The target is UPF0386 protein RHE_CH01859 from Rhizobium etli: MDISRTEQRILHLMAQGGRIEIIRDDNRKIENVSCFTRDGWLYPGVDLDLFRRLKRLKAIKSSGGQPYRITERGLRLVRSQLDNR

The starting antibody Fv, with its heavy chain (HC) and light chain (LC) each numbered sequentially: VH: QVQLQQSGPRLVRPSQTLSLTCAISGDSDPSASPQDSWIRQSPSRGLEWLGRTQLHNRWHNDYAVSVKSRITVNPDTSRNQFTLQLNSVTPEDTALYYCARATLLLIGFDSKKTYYWGQGTLVTVSS VL: QSALTQPASVSGSPGQSITISCTGTSSDDVDLDGANWYQQHPDKAPKVLLYEVSKRPSGVSSRFSGSKSGNTASLTISGLQAEDQADYHCSSFGSGNTWVFGGGTKLTVL

Computed backbone of the complex, before any changes:
Amino acid sequence: MDISRTEQRILHLMAQGGRIEIIRDDNRKIENVSCFTRDGWLYPGVDLDLFRRLKRLKAIKSSGGQPYRITERGLRLVRSQLDNR
Amino acid sequence: QVQLQQSGPRLVRPSQTLSLTCAISGDSDPSASPQDSWIRQSPSRGLEWLGRTQLHNRWHNDYAVSVKSRITVNPDTSRNQFTLQLNSVTPEDTALYYCARATLLLIGFDSKKTYYWGQGTLVTVSS
Amino acid sequence: QSALTQPASVSGSPGQSITISCTGTSSDDVDLDGANWYQQHPDKAPKVLLYEVSKRPSGVSSRFSGSKSGNTASLTISGLQAEDQADYHCSSFGSGNTWVFGGGTKLTVL
């Protein structure tokens, strides 16, 4: 399964130590999705739909609910796209 | 070119709140993501990062542990400025205070950071 | 007690290269892949020379270069000039989404 350029860019950032944090509202629904660089910079272009897609791909996971970090499968997805270019 | 201008009192009494303002002017790249920070410097402690604010859907603030219970950084987009509030000051808070802006611009798989500093405000905390 | 250790002073002559080290006291406390370097002349704000170990902001001379080996980041100044006499600071990303600074290094140009 190919990943979009946006997905590839986010996974590449996460491979360099980036993370995704979520905030839930009072009804436990996801209110905010924030992607941070390794050094705490907010990285634009990550919304709820993208976050859910990366989870569905099993490219990211959390331990204890958050933060979310890249998985071994996510690393292979990034490497596979670079090699096919 | 982005410029940062600091303002605020130079003398604050112990137990009061230290408030400083950093006004931002000049052309900014609308594609770049900013972080706005406060840093202080004293002979005994050197440079100390105090905290920052940045916007992505909502304001995200991070503060140094040593001041976290007393500090607030408040953005004011209508005036293109941000403030430092440090409550319950003691003489140990005497320092040269700097505001700073850093911007992140994404270029392909790389990123480019640019940094801007205010001129500094020496704040003395004493009776 | 800083989590980053720098030598208190270094010196060199015009035309020489010098290196300033910045060592983390514990790898769990700092991420030196995020190391920044700053130059500070007397009575001036610090100026960022390098970020992310070795990247130069626009307008910074290529005489300034950076590297990392293990838990030590290094700033190298080649072709030393009189105006390079200043204080040099390192910083890195720390635990809890914070930044930490080293104690600073005074460079004297002889």

All structures and all effects of sequence changes are computed predictions, not measurements.

Does HC Q35E make this antibody a weaker predicted binder? HC Q35, in CDR-H1, hydrogen-bonds to the backbone of target G40 and rests against target W41.

Prediction: Yes, far weaker, so the starting design stays. The mutant cannot be placed on the target with confidence, leaving its contacts unknown. Glutamate lacks glutamine's side-chain hydrogen-bond donor, and burying its charge here may be costly.

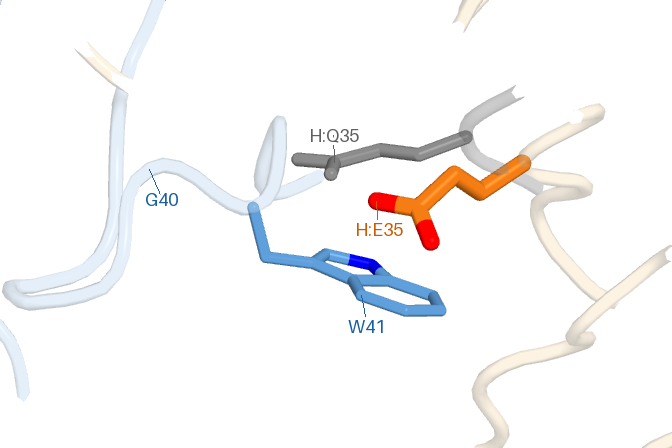
HC Q35E beside target G40 and W41, with the old side chain gray, the new one orange and target residues blue. Throughout, dashed lines are the polar contacts of just the one model drawn; a bond that most other predictions lack is treated as absent in the text.

For predicted binding, is LC G34T an upgrade or a downgrade? The glycine, in CDR-L1, has no lasting contact with the target.

Prediction: An upgrade, and this mutant becomes the best design so far. Threonine settles against target R38 and D39, probably filling space that glycine leaves empty.

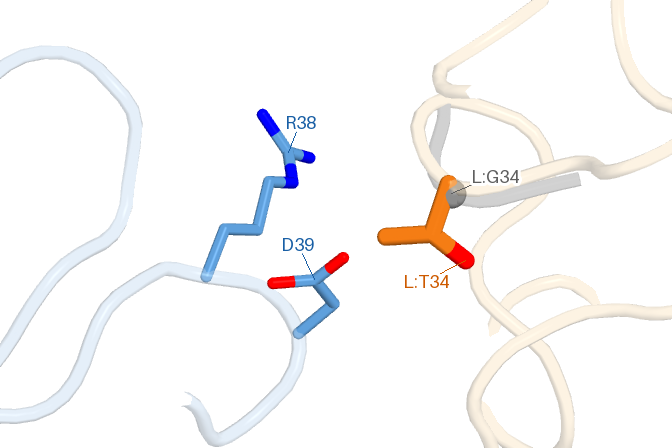
LC G34T with target R38 and D39.

Suppose HC R58M + LC D31Y + LC W99K are introduced: what happens to modelled binding? HC R58 in CDR-H2 grazes target I23 and N32, LC D31 in CDR-L1 forms a salt bridge with target R38, and LC W99 in CDR-L3 lies against target D39.

Prediction: It probably weakens greatly, and the changes are dropped. Methionine sits closer against target I23 and N32, while HC H60 gains contact with target F36 and HC L106 with target P44. However, tyrosine meets target R38 without a salt bridge, and lysine finds no stable partner. The LC losses may outweigh the gains, though no change is isolated.

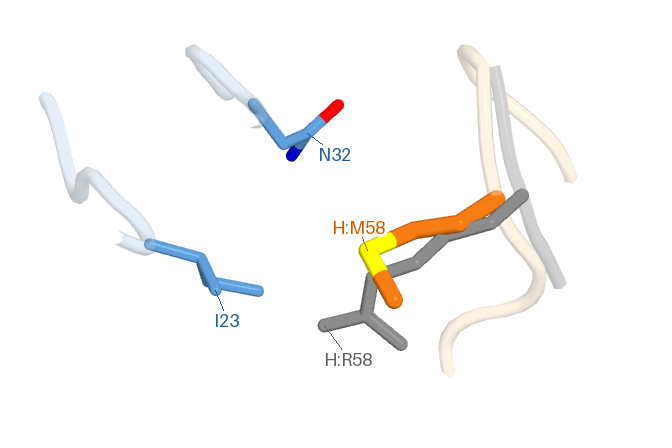
HC R58M with target I23 and N32.

Can HC S33G + HC R52G + LC F93L be expected to out-bind the best design so far? HC S33 in CDR-H1 skims target W41 and P44, HC R52 in CDR-H2 brushes target D39 and G40, and LC F93 in CDR-L3 covers target R38, D39 and G40.

Prediction: No, it falls short and is set aside. HC G33 only skims target W41, HC G52 loses touch, and LC L93 retains just target D39, although HC L106 gains target P44. Smaller side chains may cover this target loop less well, but their separate effects are unknown.

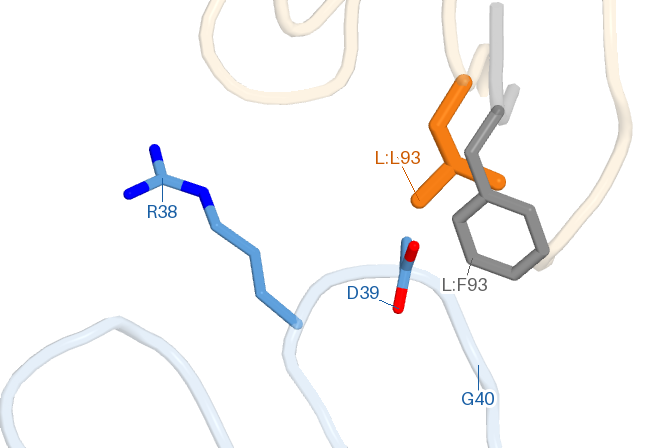
LC F93L with target R38, D39 and G40.

Does LC D31W raise, lower or preserve predicted binding? The aspartate lies against target R38 and pairs with its charge.

Prediction: It roughly preserves it, and aspartate stays. Tryptophan meets target R38 without the salt bridge, while LC D33 and LC T34 lose their packing against that arginine. The broad ring may make up for what is lost.

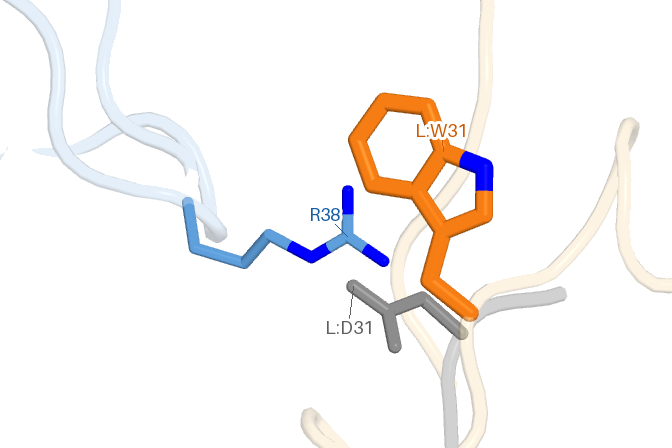
LC D31W with target R38.

Is the interaction likely to be reinforced by HC H60R? This CDR-H2 histidine leans on target L42.

Prediction: No, it is likely left as is, and the change is not kept. Arginine forms a salt bridge with target E21 and contacts target F36, but also approaches the positive target R19. Attraction and repulsion may cancel.

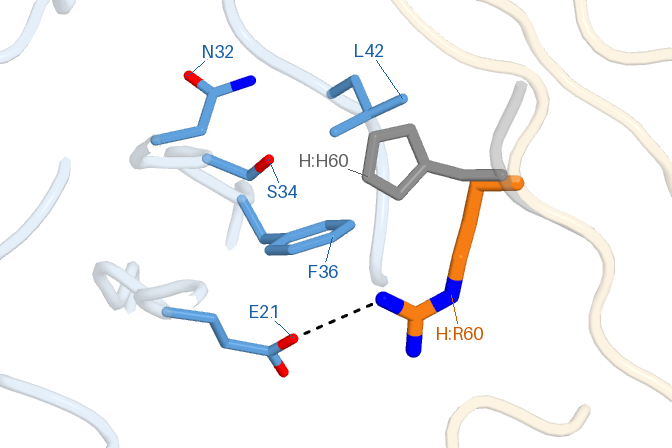
HC H60R with target E21, N32, S34, F36 and L42.

Does HC R52K + HC Q54S + HC N57L, all in CDR-H2, make a weaker predicted binder? HC Q54 hydrogen-bonds to the backbone of target G40 and L42 and rests on that leucine. HC R52 lightly contacts target D39 and G40, as HC N57 does target N32 and V33.

Prediction: Yes, weaker, so none is retained. Lysine, serine and leucine only graze target G40, L42 and N32, respectively. Serine seems too short for glutamine's hydrogen bonds, a plausible cause that this combined mutant cannot confirm.

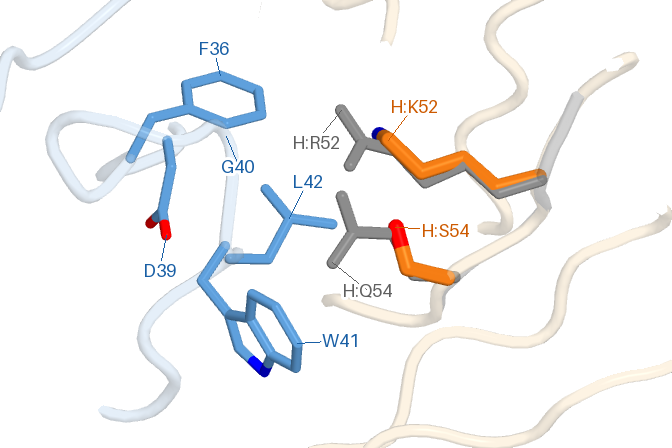
HC Q54S + HC R52K with target F36, D39, G40, W41 and L42.

Is LC N97S a predicted upgrade or downgrade? This CDR-L3 asparagine hydrogen-bonds to target R19.

Prediction: Neither; it is a sideways move, and asparagine stays. The shorter serine just reaches target R19, suggesting that the lost hydrogen bond contributes little overall.

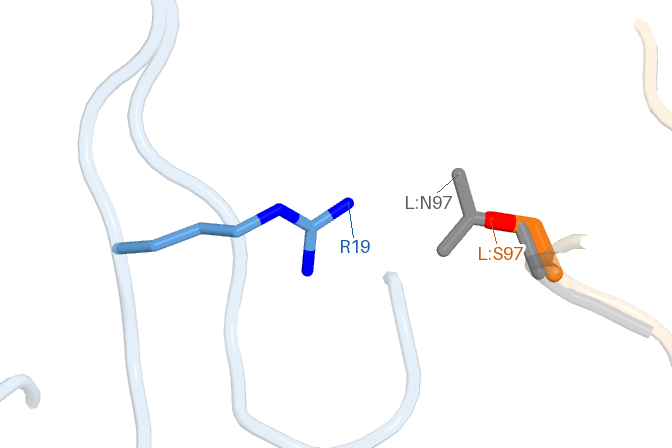
LC N97S with target R19.

Suppose HC N57T is introduced on its own: what happens to modelled binding? The asparagine makes only glancing contact with target N32 and V33.

Prediction: Probably little at all, and the change is not carried forward. Threonine hydrogen-bonds to target N32, perhaps merely replacing a similar bond to water.

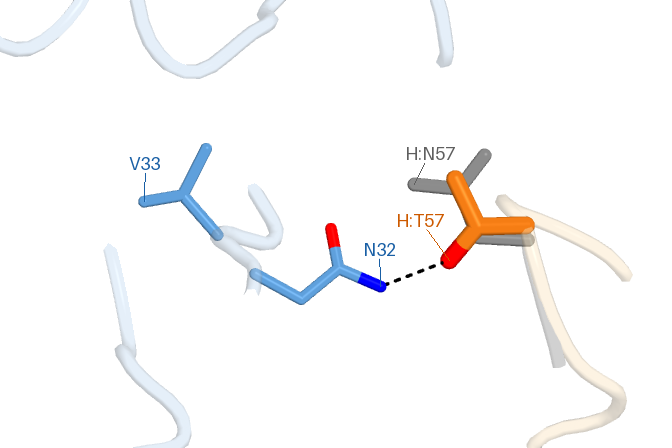
HC N57T with target N32 and V33.

Can HC S33W be expected to out-bind the best design so far? The serine is only just within reach of target W41 and P44.

Prediction: No, it ties, and is not adopted. Tryptophan lies against target P44, but the cost of accommodating its bulk may offset that contact.

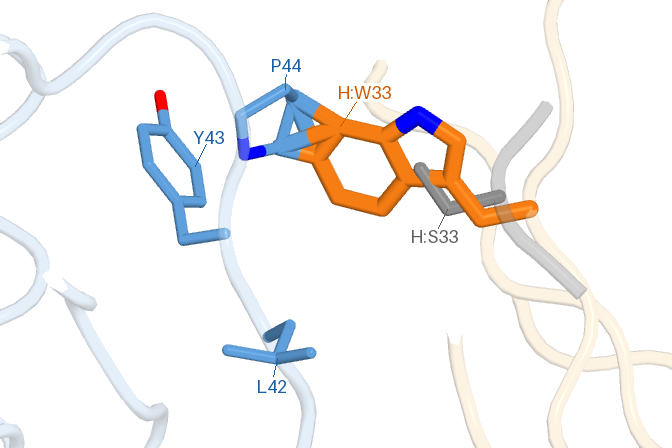
HC S33W with target L42, Y43 and P44.

Does LC W99A raise, lower or preserve computed binding? The tryptophan sits against target D39.

Prediction: It lowers it, so tryptophan stays. Alanine makes no persistent target contact, like the earlier lysine. The large ring probably supports the target loop and may also brace neighboring antibody side chains.

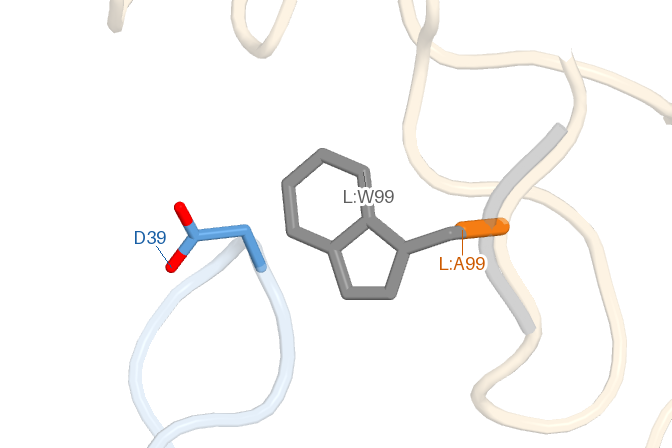
LC W99A with target D39.

Is the interaction likely to be reinforced by HC L104M + HC L106I + LC D33N? In CDR-H3, HC L104 contacts target W41 and HC L106 contacts target Y43. LC D33, in CDR-L1, lies against target R38 and forms a salt bridge with it.

Prediction: Yes, likely reinforced, making this the best design so far. Methionine spans target W41 and Y43, and isoleucine spans target Y43 and P44. Asparagine stays against target R38 without the salt bridge, and HC H56 loses contact with target P44. A better hydrophobic fit may explain the gain, but no single change can take the credit.

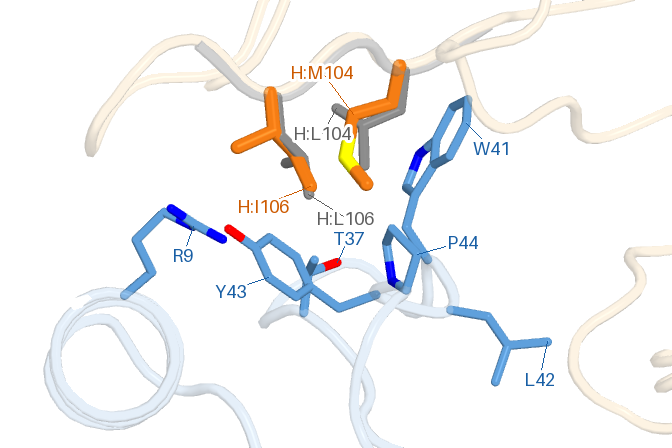
HC L104M + HC L106I with target R9, T37, W41, L42, Y43 and P44.

Does HC L55Y weaken predicted binding? This CDR-H2 leucine only brushes target L42.

Prediction: No, binding is about unchanged, and leucine stays. Tyrosine is similarly marginal against target L42, although HC H56 regains target P44. The position seems too peripheral for a larger ring to matter.

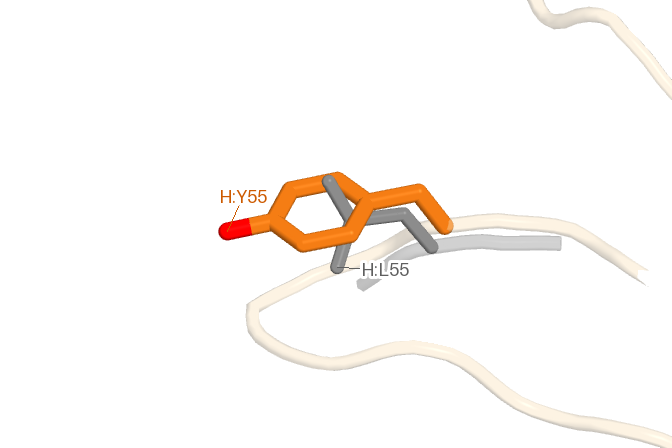
HC L55Y, with no target residue near enough to be drawn.

For modelled binding, is HC S33L an upgrade or a downgrade? The serine still just skims target W41 and P44.

Prediction: An upgrade, carried forward as the best design so far. Leucine nestles against target P44, and HC H56 also returns to that proline. A medium-sized hydrophobic side chain may fit here better than tryptophan, though that earlier mutant had different CDR-H3 and CDR-L1 residues.

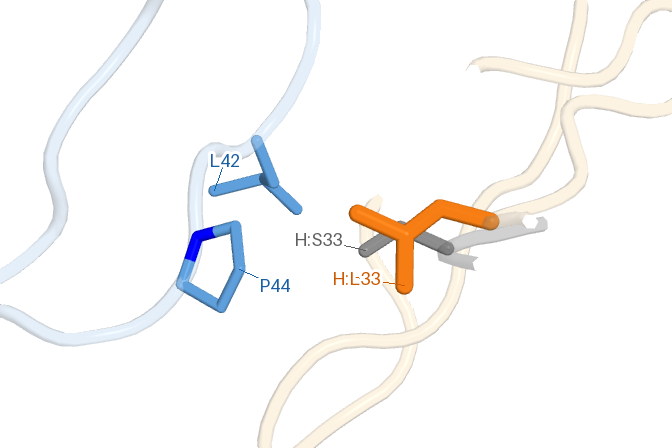
HC S33L with target L42 and P44.

Suppose HC L33T + HC I106Q + HC K113R are introduced: what becomes of predicted binding? HC L33 rests on target P44, and HC I106 on target Y43 and P44. HC K113, in CDR-H3, forms a salt bridge with target D39 and lies along target W41.

Prediction: It probably weakens, and the changes are discarded. Threonine keeps target P44 and hydrogen-bonds to target W41, arginine reproduces lysine's contacts, and HC R52 gains contact with target G40. Glutamine keeps target Y43 but loses P44. Polar side chains may suit this nonpolar patch poorly, though the arginine could also contribute.

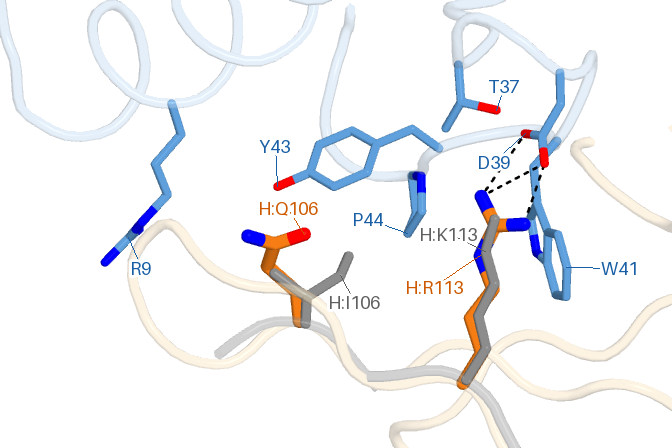
HC K113R + HC I106Q with target R9, T37, D39, W41, Y43 and P44.

Can HC S111T be expected to out-bind the best design so far? This CDR-H3 serine has no consistent target partner.

Prediction: No, it ties, and serine stays. Threonine grazes target Y43, probably too lightly to help.

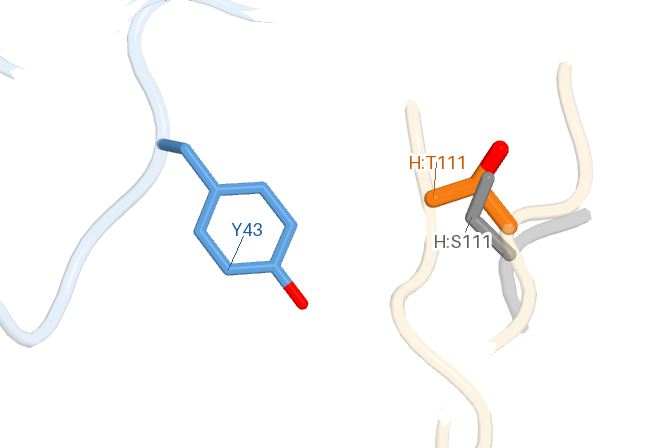
HC S111T with target Y43.

Does HC R58Y raise, lower or preserve predicted binding? The arginine now makes faint contact with target E31 and N32.

Prediction: It roughly preserves it, and is not kept. Tyrosine hydrogen-bonds to target N32, while HC H56 slips off target P44. These effects may balance, or both may be small.

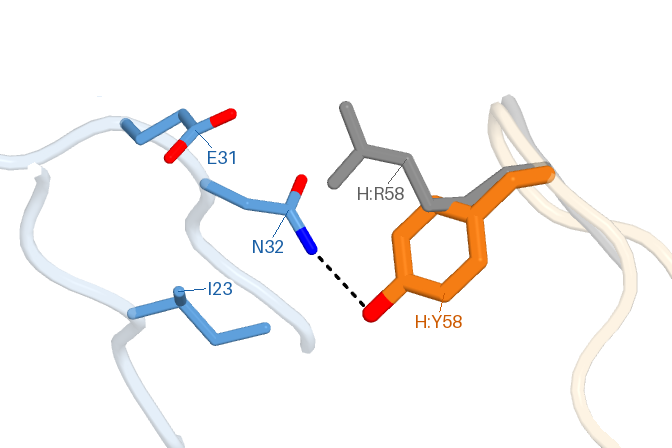
HC R58Y with target I23, E31 and N32.

Is HC H60Y likely to reinforce the interaction? The histidine still rests against target L42.

Prediction: No, it is likely left as is, and histidine stays. Tyrosine keeps target L42 and hydrogen-bonds to target N32 and S34. HC N57 also bonds to target N32, but HC R52 loses its hydrogen bond to the backbone of target G40. The exchange seems to bring no net benefit.

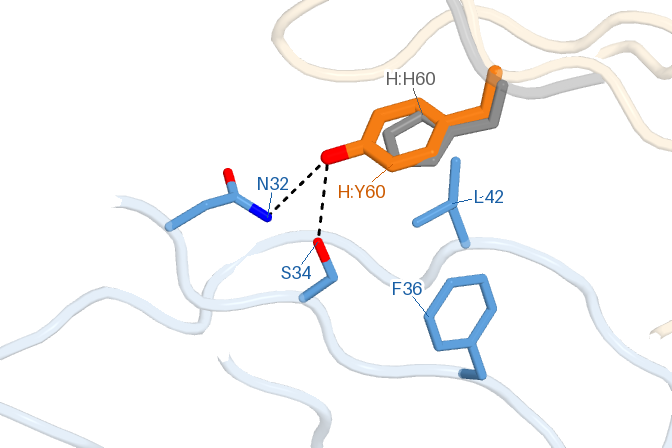
HC H60Y with target N32, S34, F36 and L42.

Which design is best overall? It carries HC S33L + HC L104M + HC L106I + LC D33N + LC G34T, has a confidently modelled interface, and is predicted to bind far better than the start.

Its sequence: VH: QVQLQQSGPRLVRPSQTLSLTCAISGDSDPSALPQDSWIRQSPSRGLEWLGRTQLHNRWHNDYAVSVKSRITVNPDTSRNQFTLQLNSVTPEDTALYYCARATMLIIGFDSKKTYYWGQGTLVTVSS VL: QSALTQPASVSGSPGQSITISCTGTSSDDVDLNTANWYQQHPDKAPKVLLYEVSKRPSGVSSRFSGSKSGNTASLTISGLQAEDQADYHCSSFGSGNTWVFGGGTKLTVL

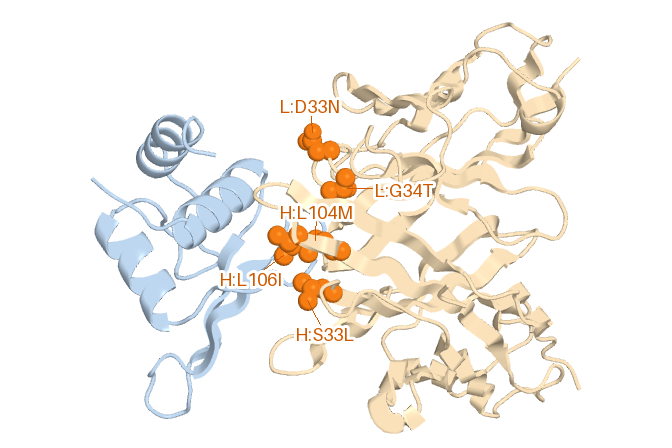
The whole final complex, with the target pale blue, the binder pale orange and side chains that differ from the start as orange spheres.

What does this target want from a binder? The predictions favor close coverage of the target loop from R38 to P44. Around target W41, Y43 and P44, that means hydrophobic side chains: leucine at HC 33, plus methionine at HC 104 and isoleucine at HC 106, the latter pair supported only as part of a combined mutant. Around target R38 to G40, they favor threonine over glycine at LC 34, tryptophan at LC 99 and, less certainly, phenylalanine at LC 93.

The favored design also keeps neutral HC Q35 against target W41, HC R52 and HC Q54 bonded to the loop's backbone, and positive HC K113 paired with target D39. HC G108 bonds through its backbone to target R9, and HC F109 covers the helical target residues Q8, R9, H12 and L82, though neither position is varied.

The predictions argue against glutamate at HC 35 and against removing the ring at LC 99. Combined mutants also caution against shortening HC Q54 or making HC 33 and HC 106 polar. Individual salt bridges to target R38 appear replaceable, and extra hydrogen bonds to target N32 and S34 bring no predicted gain.